User: My target is a DUF2190 family protein from Propionibacteriales. Where does this 63-residue minibinder sit on it?

Target: MAKNQVFAPSKTRSLPVPDGTVSGDPVIVGTIVGVALTDKGDGGNDAANATVAIDGAWDLAIGTATALAVGDKVFIVTSTRALTTTDNTGANPVFGKILEAKGTTAGEVHPVEIVQV

Starting binder: SSKAERLEQVQQQIRQALDQLDDVREALKKSSGGKKDELKKKEAAIFTTIHQLLAEQRQIRAQ

Predicted starting complex, target first:
Amino acid sequence: MAKNQVFAPSKTRSLPVPDGTVSGDPVIVGTIVGVALTDKGDGGNDAANATVAIDGAWDLAIGTATALAVGDKVFIVTSTRALTTTDNTGANPVFGKILEAKGTTAGEVHPVEIVQV
Amino acid sequence: SSKAERLEQVQQQIRQALDQLDDVREALKKSSGGKKDELKKKEAAIFTTIHQLLAEQRQIRAQ
Repeated sequence: MAKNQVFAPSKTRSLPVPDGTVSGDPVIVGTIVGVALTDKGDGGNDAANATVAIDGAWDLAIGTATALAVGDKVFIVTSTRALTTTDNTGANPVFGKILEAKGTTAGEVHPVEIVQV
Repeated sequence: SSKAERLEQVQQQIRQALDQLDDVREALKKSSGGKKDELKKKEAAIFTTIHQLLAEQRQIRAQ
């Protein structure tokens, strides 16, 4: 079962990402939200691209000091790709939903289920 | 592959549990007394389900 197996257990797409994108980063490309699984340039034949997971739950830092309950929405700031707790009056798209409670410390890492709109 | 299918099933179950949680929370807004207590127990059961599904997802990804 486990010997020499490599799995890509999420749906992925090769998508163009901004300079400086590294594996683990949340991303937004147009209306598609996801998590980079590779650095920019390592996601297929195009040097602009990363392999991006577009579903599943991923351990991600949420940069605000605001508490969240299980199932609360997590938003992405499109210019910085920071994950945040507010839609900022519609400016921040939904990224996903948190799968465990967040406390009030900025930068807490929690599992977030990606939700496409 | 069977692992890819299982991962998709777990991900769908997480989404279904999140939808059920939304429904319970809407019902909680309208509830009081014993009904509220019943809904809180249901909410807690959904939290347990999500935790178990998340653990399964992590296990599949680690294989």

Reply: The site spans strands and loops, where nonpolar target residues such as V70, L99 and P111 lie among the charged D59, K97 and E113. The binder lays two helices across it. All structures and binding effects here are computed, not measured. Each variant is compared with the baseline, meaning the best design so far.

User: What does R15→D do in the binder's first helix?

Reply: It makes a far poorer predicted binder. R15 forms a salt bridge with target E113, whereas the variant has no reliable placement on the target. Aspartate probably turns an attraction between opposite charges into repulsion, so R15 stays.

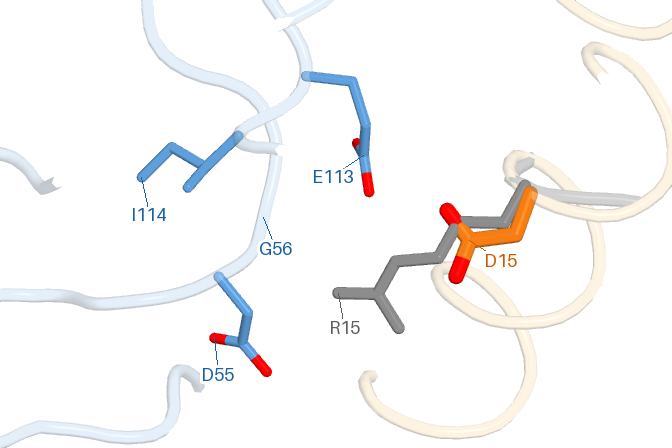
R15→D is overlaid on the earlier pose near target D55, G56 and E113, with the old side chain gray, the new one orange and target residues blue. In every panel, a dashed line is a polar contact in that particular model; the text follows the consensus of the predictions, so the two can differ.

User: How about R58→Y with R61→Y in the second helix?

Reply: That variant scores far below the baseline. R58 pairs with target D59, while R61 hydrogen-bonds to the backbone of target A57 and rests against W58. With tyrosines, no convincing complex emerges. Losing positive charge is a plausible cause, though neither mutation can be blamed individually.

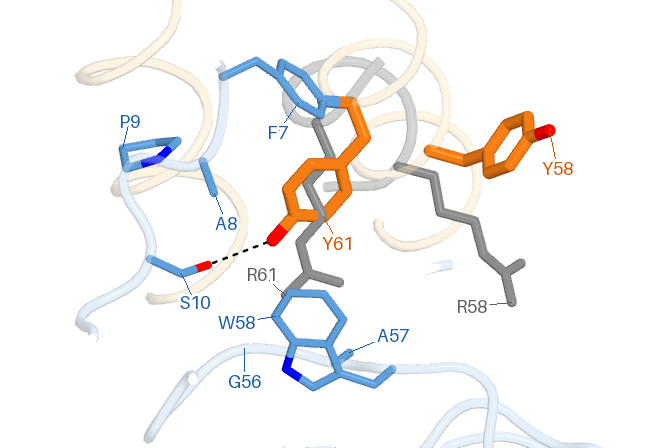
R58→Y and R61→Y are shown with target residues including F7, A57 and W58.

User: And Q11→D in the first helix?

Reply: This is a better predicted binder and becomes the baseline. Q11 simply lies against target G56, but aspartate hydrogen-bonds to that residue's backbone. The bond apparently outweighs the cost of bringing a negative charge near target D55 and E113.

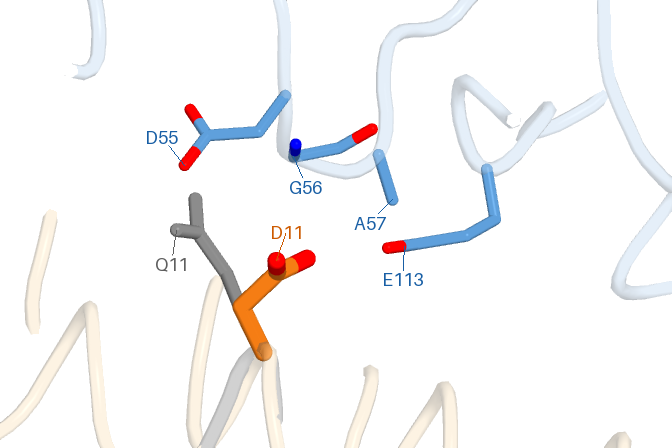
Q11→D appears near target D55, G56 and E113, with the old binder overlaid on the new pose.

User: What happens with E8→S and L18→F, both in the first helix?

Reply: Together they score far below the baseline. E8 touches target K11, and L18 nestles against target K97, L99 and E113. The variant's placement is too uncertain to show new contacts. A rigid aromatic ring may crowd the space that leucine fills, but the serine could also contribute.

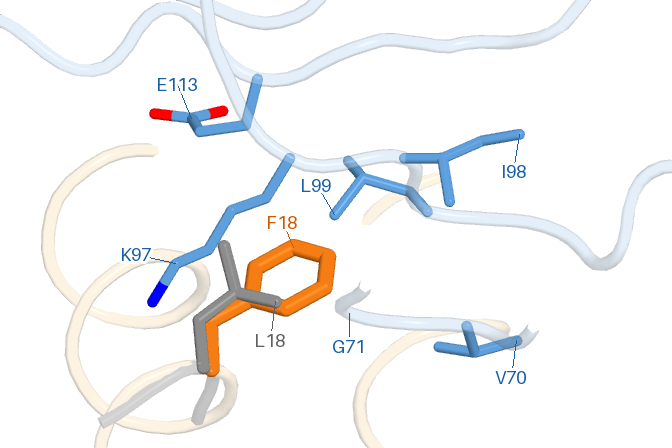
L18→F is overlaid on the earlier pose beside target K97, L99 and E113.

User: How do H51→K and Q57→M fare in the second helix?

Reply: The variant scores above the baseline, and both mutations carry forward. Position 51 has no consistent target contact with either side chain. Q57 only grazes target A57, whereas methionine settles against it. That nonpolar packing could explain the gain, although the mutations are not tested apart.

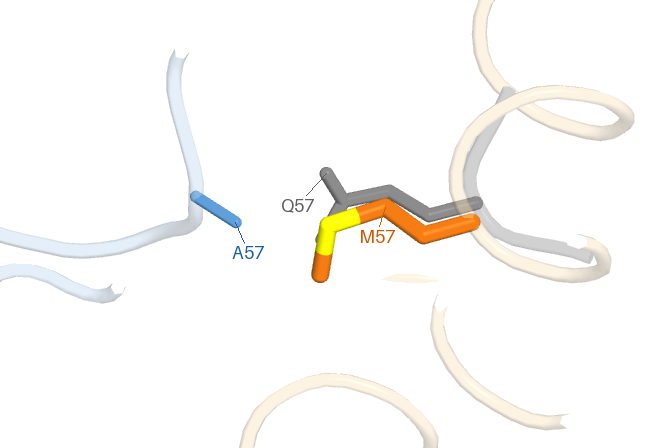
Q57→M is shown beside target A57.

User: What about D22→E in the first helix with I50→L in the second?

Reply: The result is a poorer predicted binder, so neither is kept. Glutamate preserves the salt bridge to target K97, but leucine only brushes target V70 and L99, where isoleucine fits closely. Different branching may loosen the packing, or the longer acid may pair less favorably.

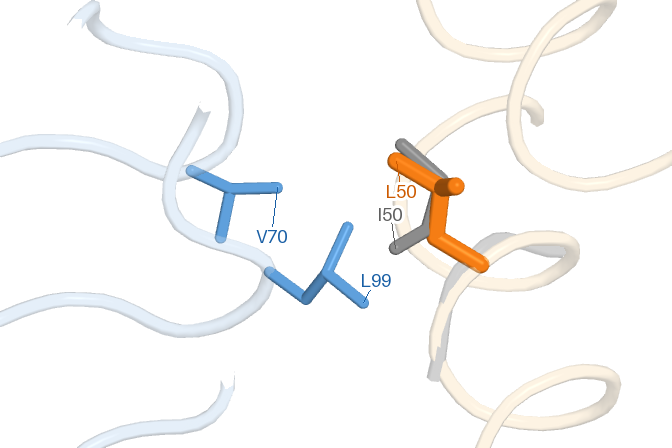
I50→L is shown with target V70 and L99.

User: What does E8→L do alone?

Reply: It scores about level with the baseline, and E8 stays. In the current baseline, glutamate lies against target P9, while leucine meets target K11 instead. The acid seems dispensable, which casts more suspicion on L18→F in the earlier pair without clearing serine.

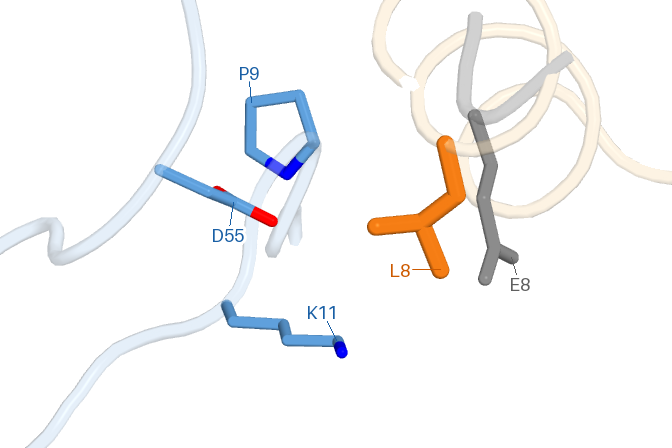
E8→L appears with target P9, K11 and D55.

User: And V10→T in the first helix?

Reply: Predicted binding is essentially unchanged, so valine remains. Neither side chain makes lasting contact with the target, which probably explains why a polar residue of similar shape is tolerated.

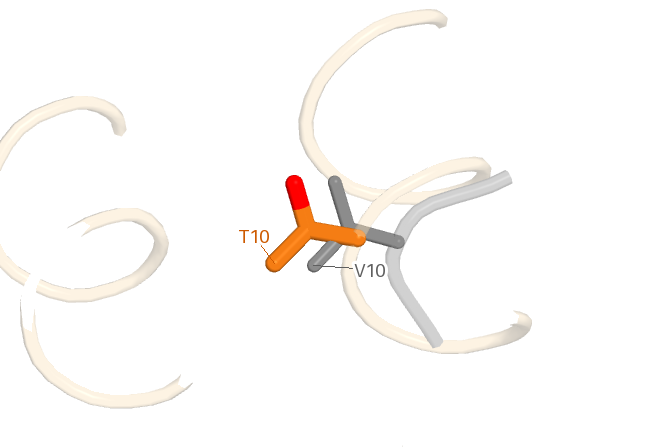
V10→T is shown with no target residue close enough to draw.

User: What comes of R25→F in the first helix together with I50→V?

Reply: They give a far poorer predicted binder. R25 hydrogen-bonds to the backbone of target V70 and forms a salt bridge with target D72, while I50 covers target V70 and L99. The variant cannot be placed reliably. Phenylalanine cannot supply those polar interactions and valine offers less packing surface, so either could be responsible.

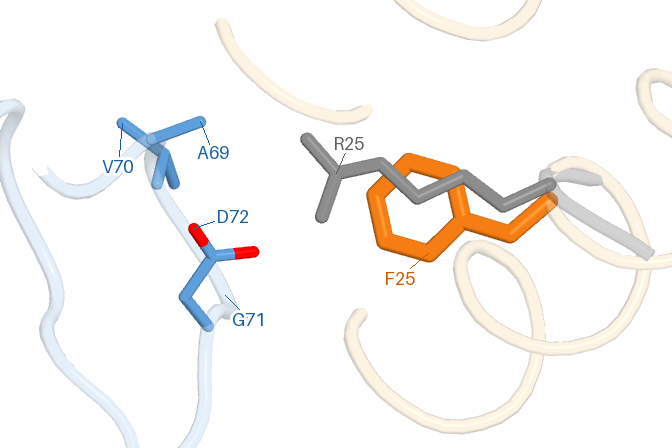
R25→F is overlaid on the earlier pose near target V70, G71 and D72.

User: How does I14→R in the first helix compare?

Reply: It scores far below the baseline. Isoleucine sits against target L99 and E113; arginine leaves L99, reaches target F7 and forms a salt bridge with E113. The binder shifts, bringing its L54 and M57 onto target F7, while its R15 loses packing against E113. The new contacts apparently cannot replace a snug nonpolar fit at L99.

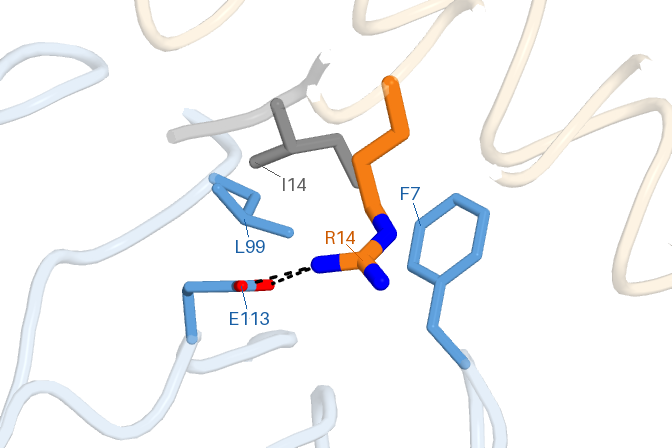
I14→R is shown among target F7, L99 and E113.

User: What if I14→Y is paired with L54→I in the second helix?

Reply: That is a much poorer predicted binder. Y14 retains target L99 but trades E113 for F7. I54 keeps leucine's contacts with target L99 and P111 and adds V6 and F7. The binder adopts a different pose, suggesting that the new shapes do not suit the original fit, though their separate effects are unknown.

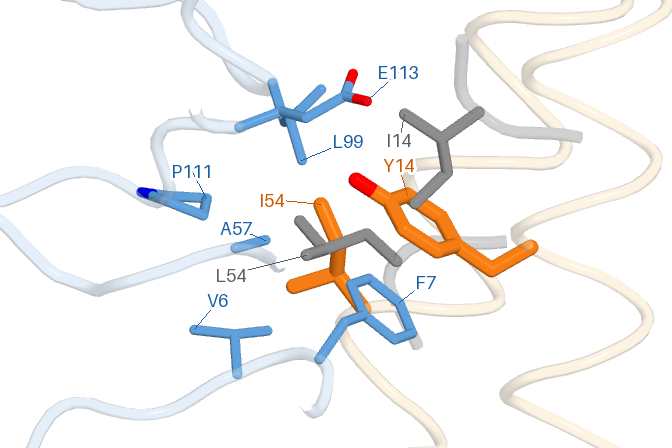
I14→Y and L54→I appear with target V6, F7, L99, P111 and E113.

User: And L7→V in the first helix with R58→K?

Reply: This pair scores below the baseline. Binder position 7 moves from target P9 to F7, and the salt bridge from position 58 switches from target D59 to E100. Binder M57 and R61 also lose their contacts with target A57. Lysine preserves the charge but perhaps not arginine's reach, and the smaller valine may share the blame.

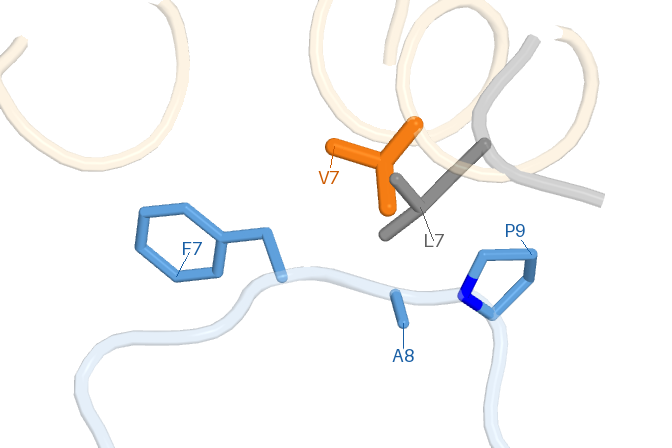
L7→V is shown beside target F7, A8 and P9.

User: What do L7→K and D22→Q do?

Reply: They yield a poorer predicted binder. Lysine gives up leucine's packing against target P9 and merely skims A8. Glutamine replaces the salt bridge to target K97 with a hydrogen bond. The binder also shifts, and its M57 leaves target A57. Either reduced packing or lost charge pairing could account for the decline.

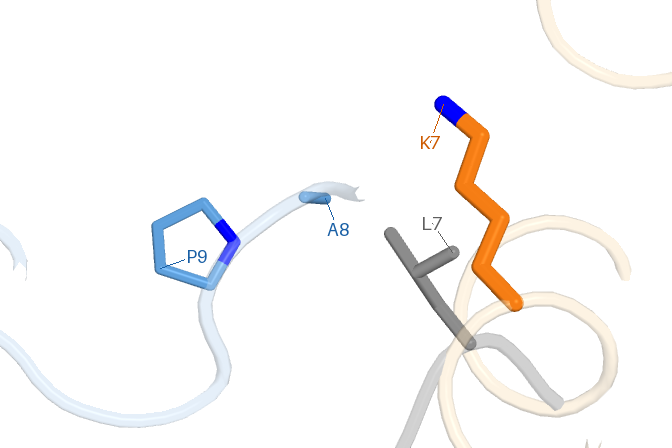
L7→K is shown near target A8 and P9.

User: How about A4→I in the first helix and F47→V in the second?

Reply: This variant is a better predicted binder and becomes the baseline. A4 lightly touches target P9, whereas I4 has no persistent contact. Valine rests on target V70, as phenylalanine does. Elsewhere, binder D11 and M57 gain packing against target F7, and R61 loses its backbone hydrogen bond to target A57. The helices may sit more comfortably, but the contacts do not reveal which mutation helps.

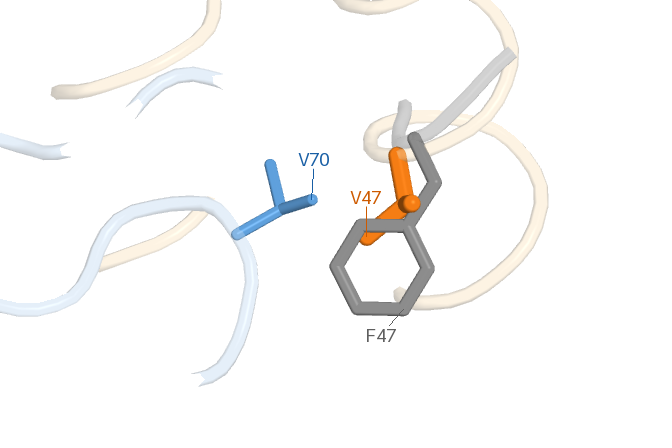
F47→V is shown against target V70.

User: What about V10→T combined with K35→E in the second helix?

Reply: The variant scores about the same as the baseline and is not adopted. Neither position engages the target steadily, before or after. Since V10→T alone is also neutral, the charge reversal at position 35 seems to matter little.

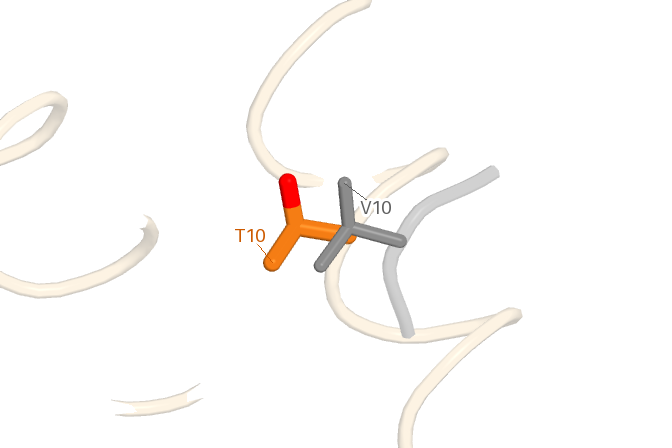
V10→T appears without any target residue in drawing range.

User: And D22→E with V47→F?

Reply: That combination scores below the baseline. The salt bridge to target K97 and the packing against target V70 both persist, so the contacts do not explain the drop. Both variants containing E22 do worse, but each carries another mutation, leaving the cause open. D22 and V47 stay.

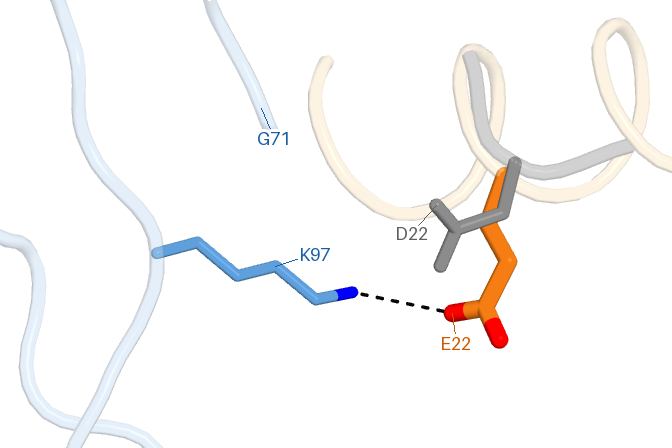
D22→E is shown with target G71 and K97.

User: What does I4→Y change?

Reply: It is a comparable predicted binder, and I4 is retained. Tyrosine reaches target P9, where isoleucine has no regular contact, but binder D11 loses its packing against target F7. These changes may offset each other, or both may be minor.

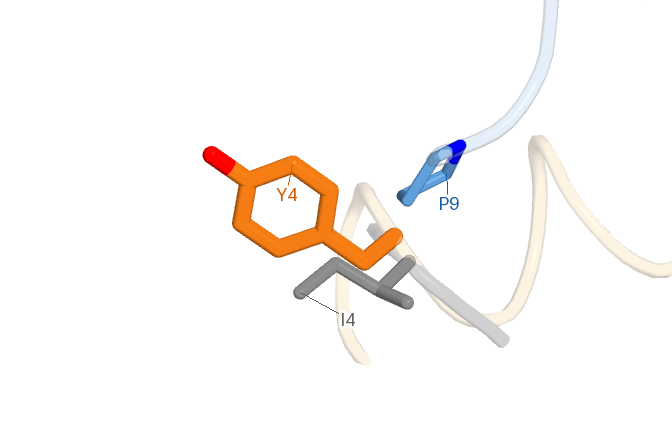
I4→Y is shown beside target P9.

User: And I4→L?

Reply: It scores on a par with the baseline, which again keeps I4. Neither residue holds a contact with the target, consistent with a peripheral position that accepts several bulky side chains.

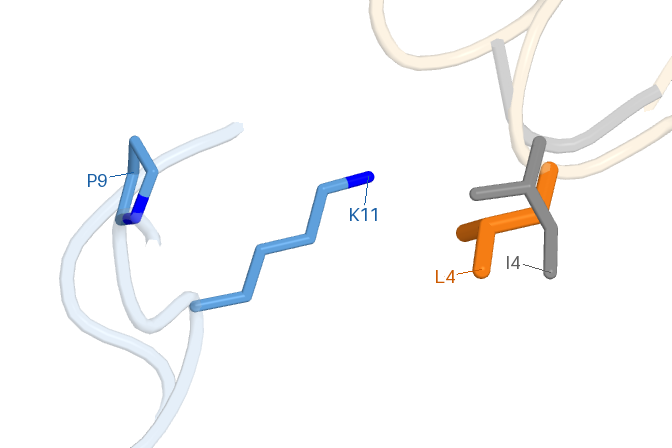
I4→L appears near target P9 and K11.

User: Which design is best overall, and what does this target want from a binder?

Reply: The best carries A4→I, Q11→D, F47→V, H51→K and Q57→M. It is a far better predicted binder than the start, with a confidently modelled interface.

Its sequence is: SSKIERLEQVDQQIRQALDQLDDVREALKKSSGGKKDELKKKEAAIVTTIKQLLAEMRQIRAQ

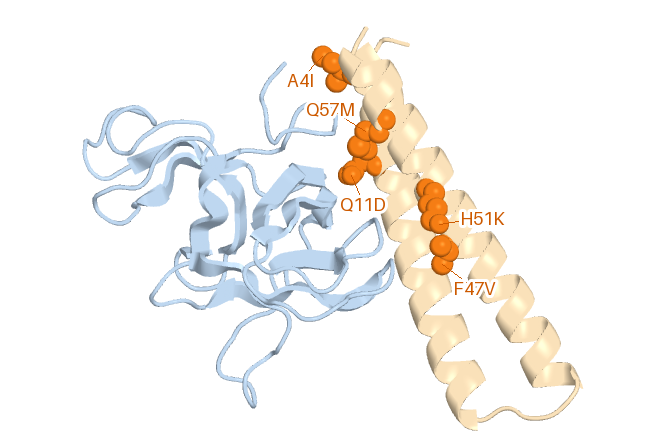
The whole final complex shows the target in pale blue and the binder in pale orange, with side chains that differ from the start as orange spheres.

The predictions favor an aliphatic center, with binder I14, L18, I50 and L54 gathered around target L99, and V47 joining I50 on target V70. Beside it, binder M57 lies against target F7. Aspartate is preferred to glutamine at position 11, the only gain traced to a single mutation, although its hydrogen bond to target G56 is not evident in the final interface.

Around that center, they favor complementary charges: binder R15 for target E113, D22 for target K97, R25 for target D72 and the V70 backbone, and R58 for target D59. Binder R61 rests on target Q5, while positions 4, 8, 10 and 35 tolerate some variation.

The clearest things to avoid are an acid at position 15 and arginine at position 14. Paired mutations also argue, less directly, against aromatic rings in place of the central aliphatic residues or interface arginines, and against assuming that conservative swaps at 22, 50, 54 or 58 are harmless. Overall, the predictions favor closely fitting nonpolar side chains bordered by well-placed charges, even over variants that add new contacts.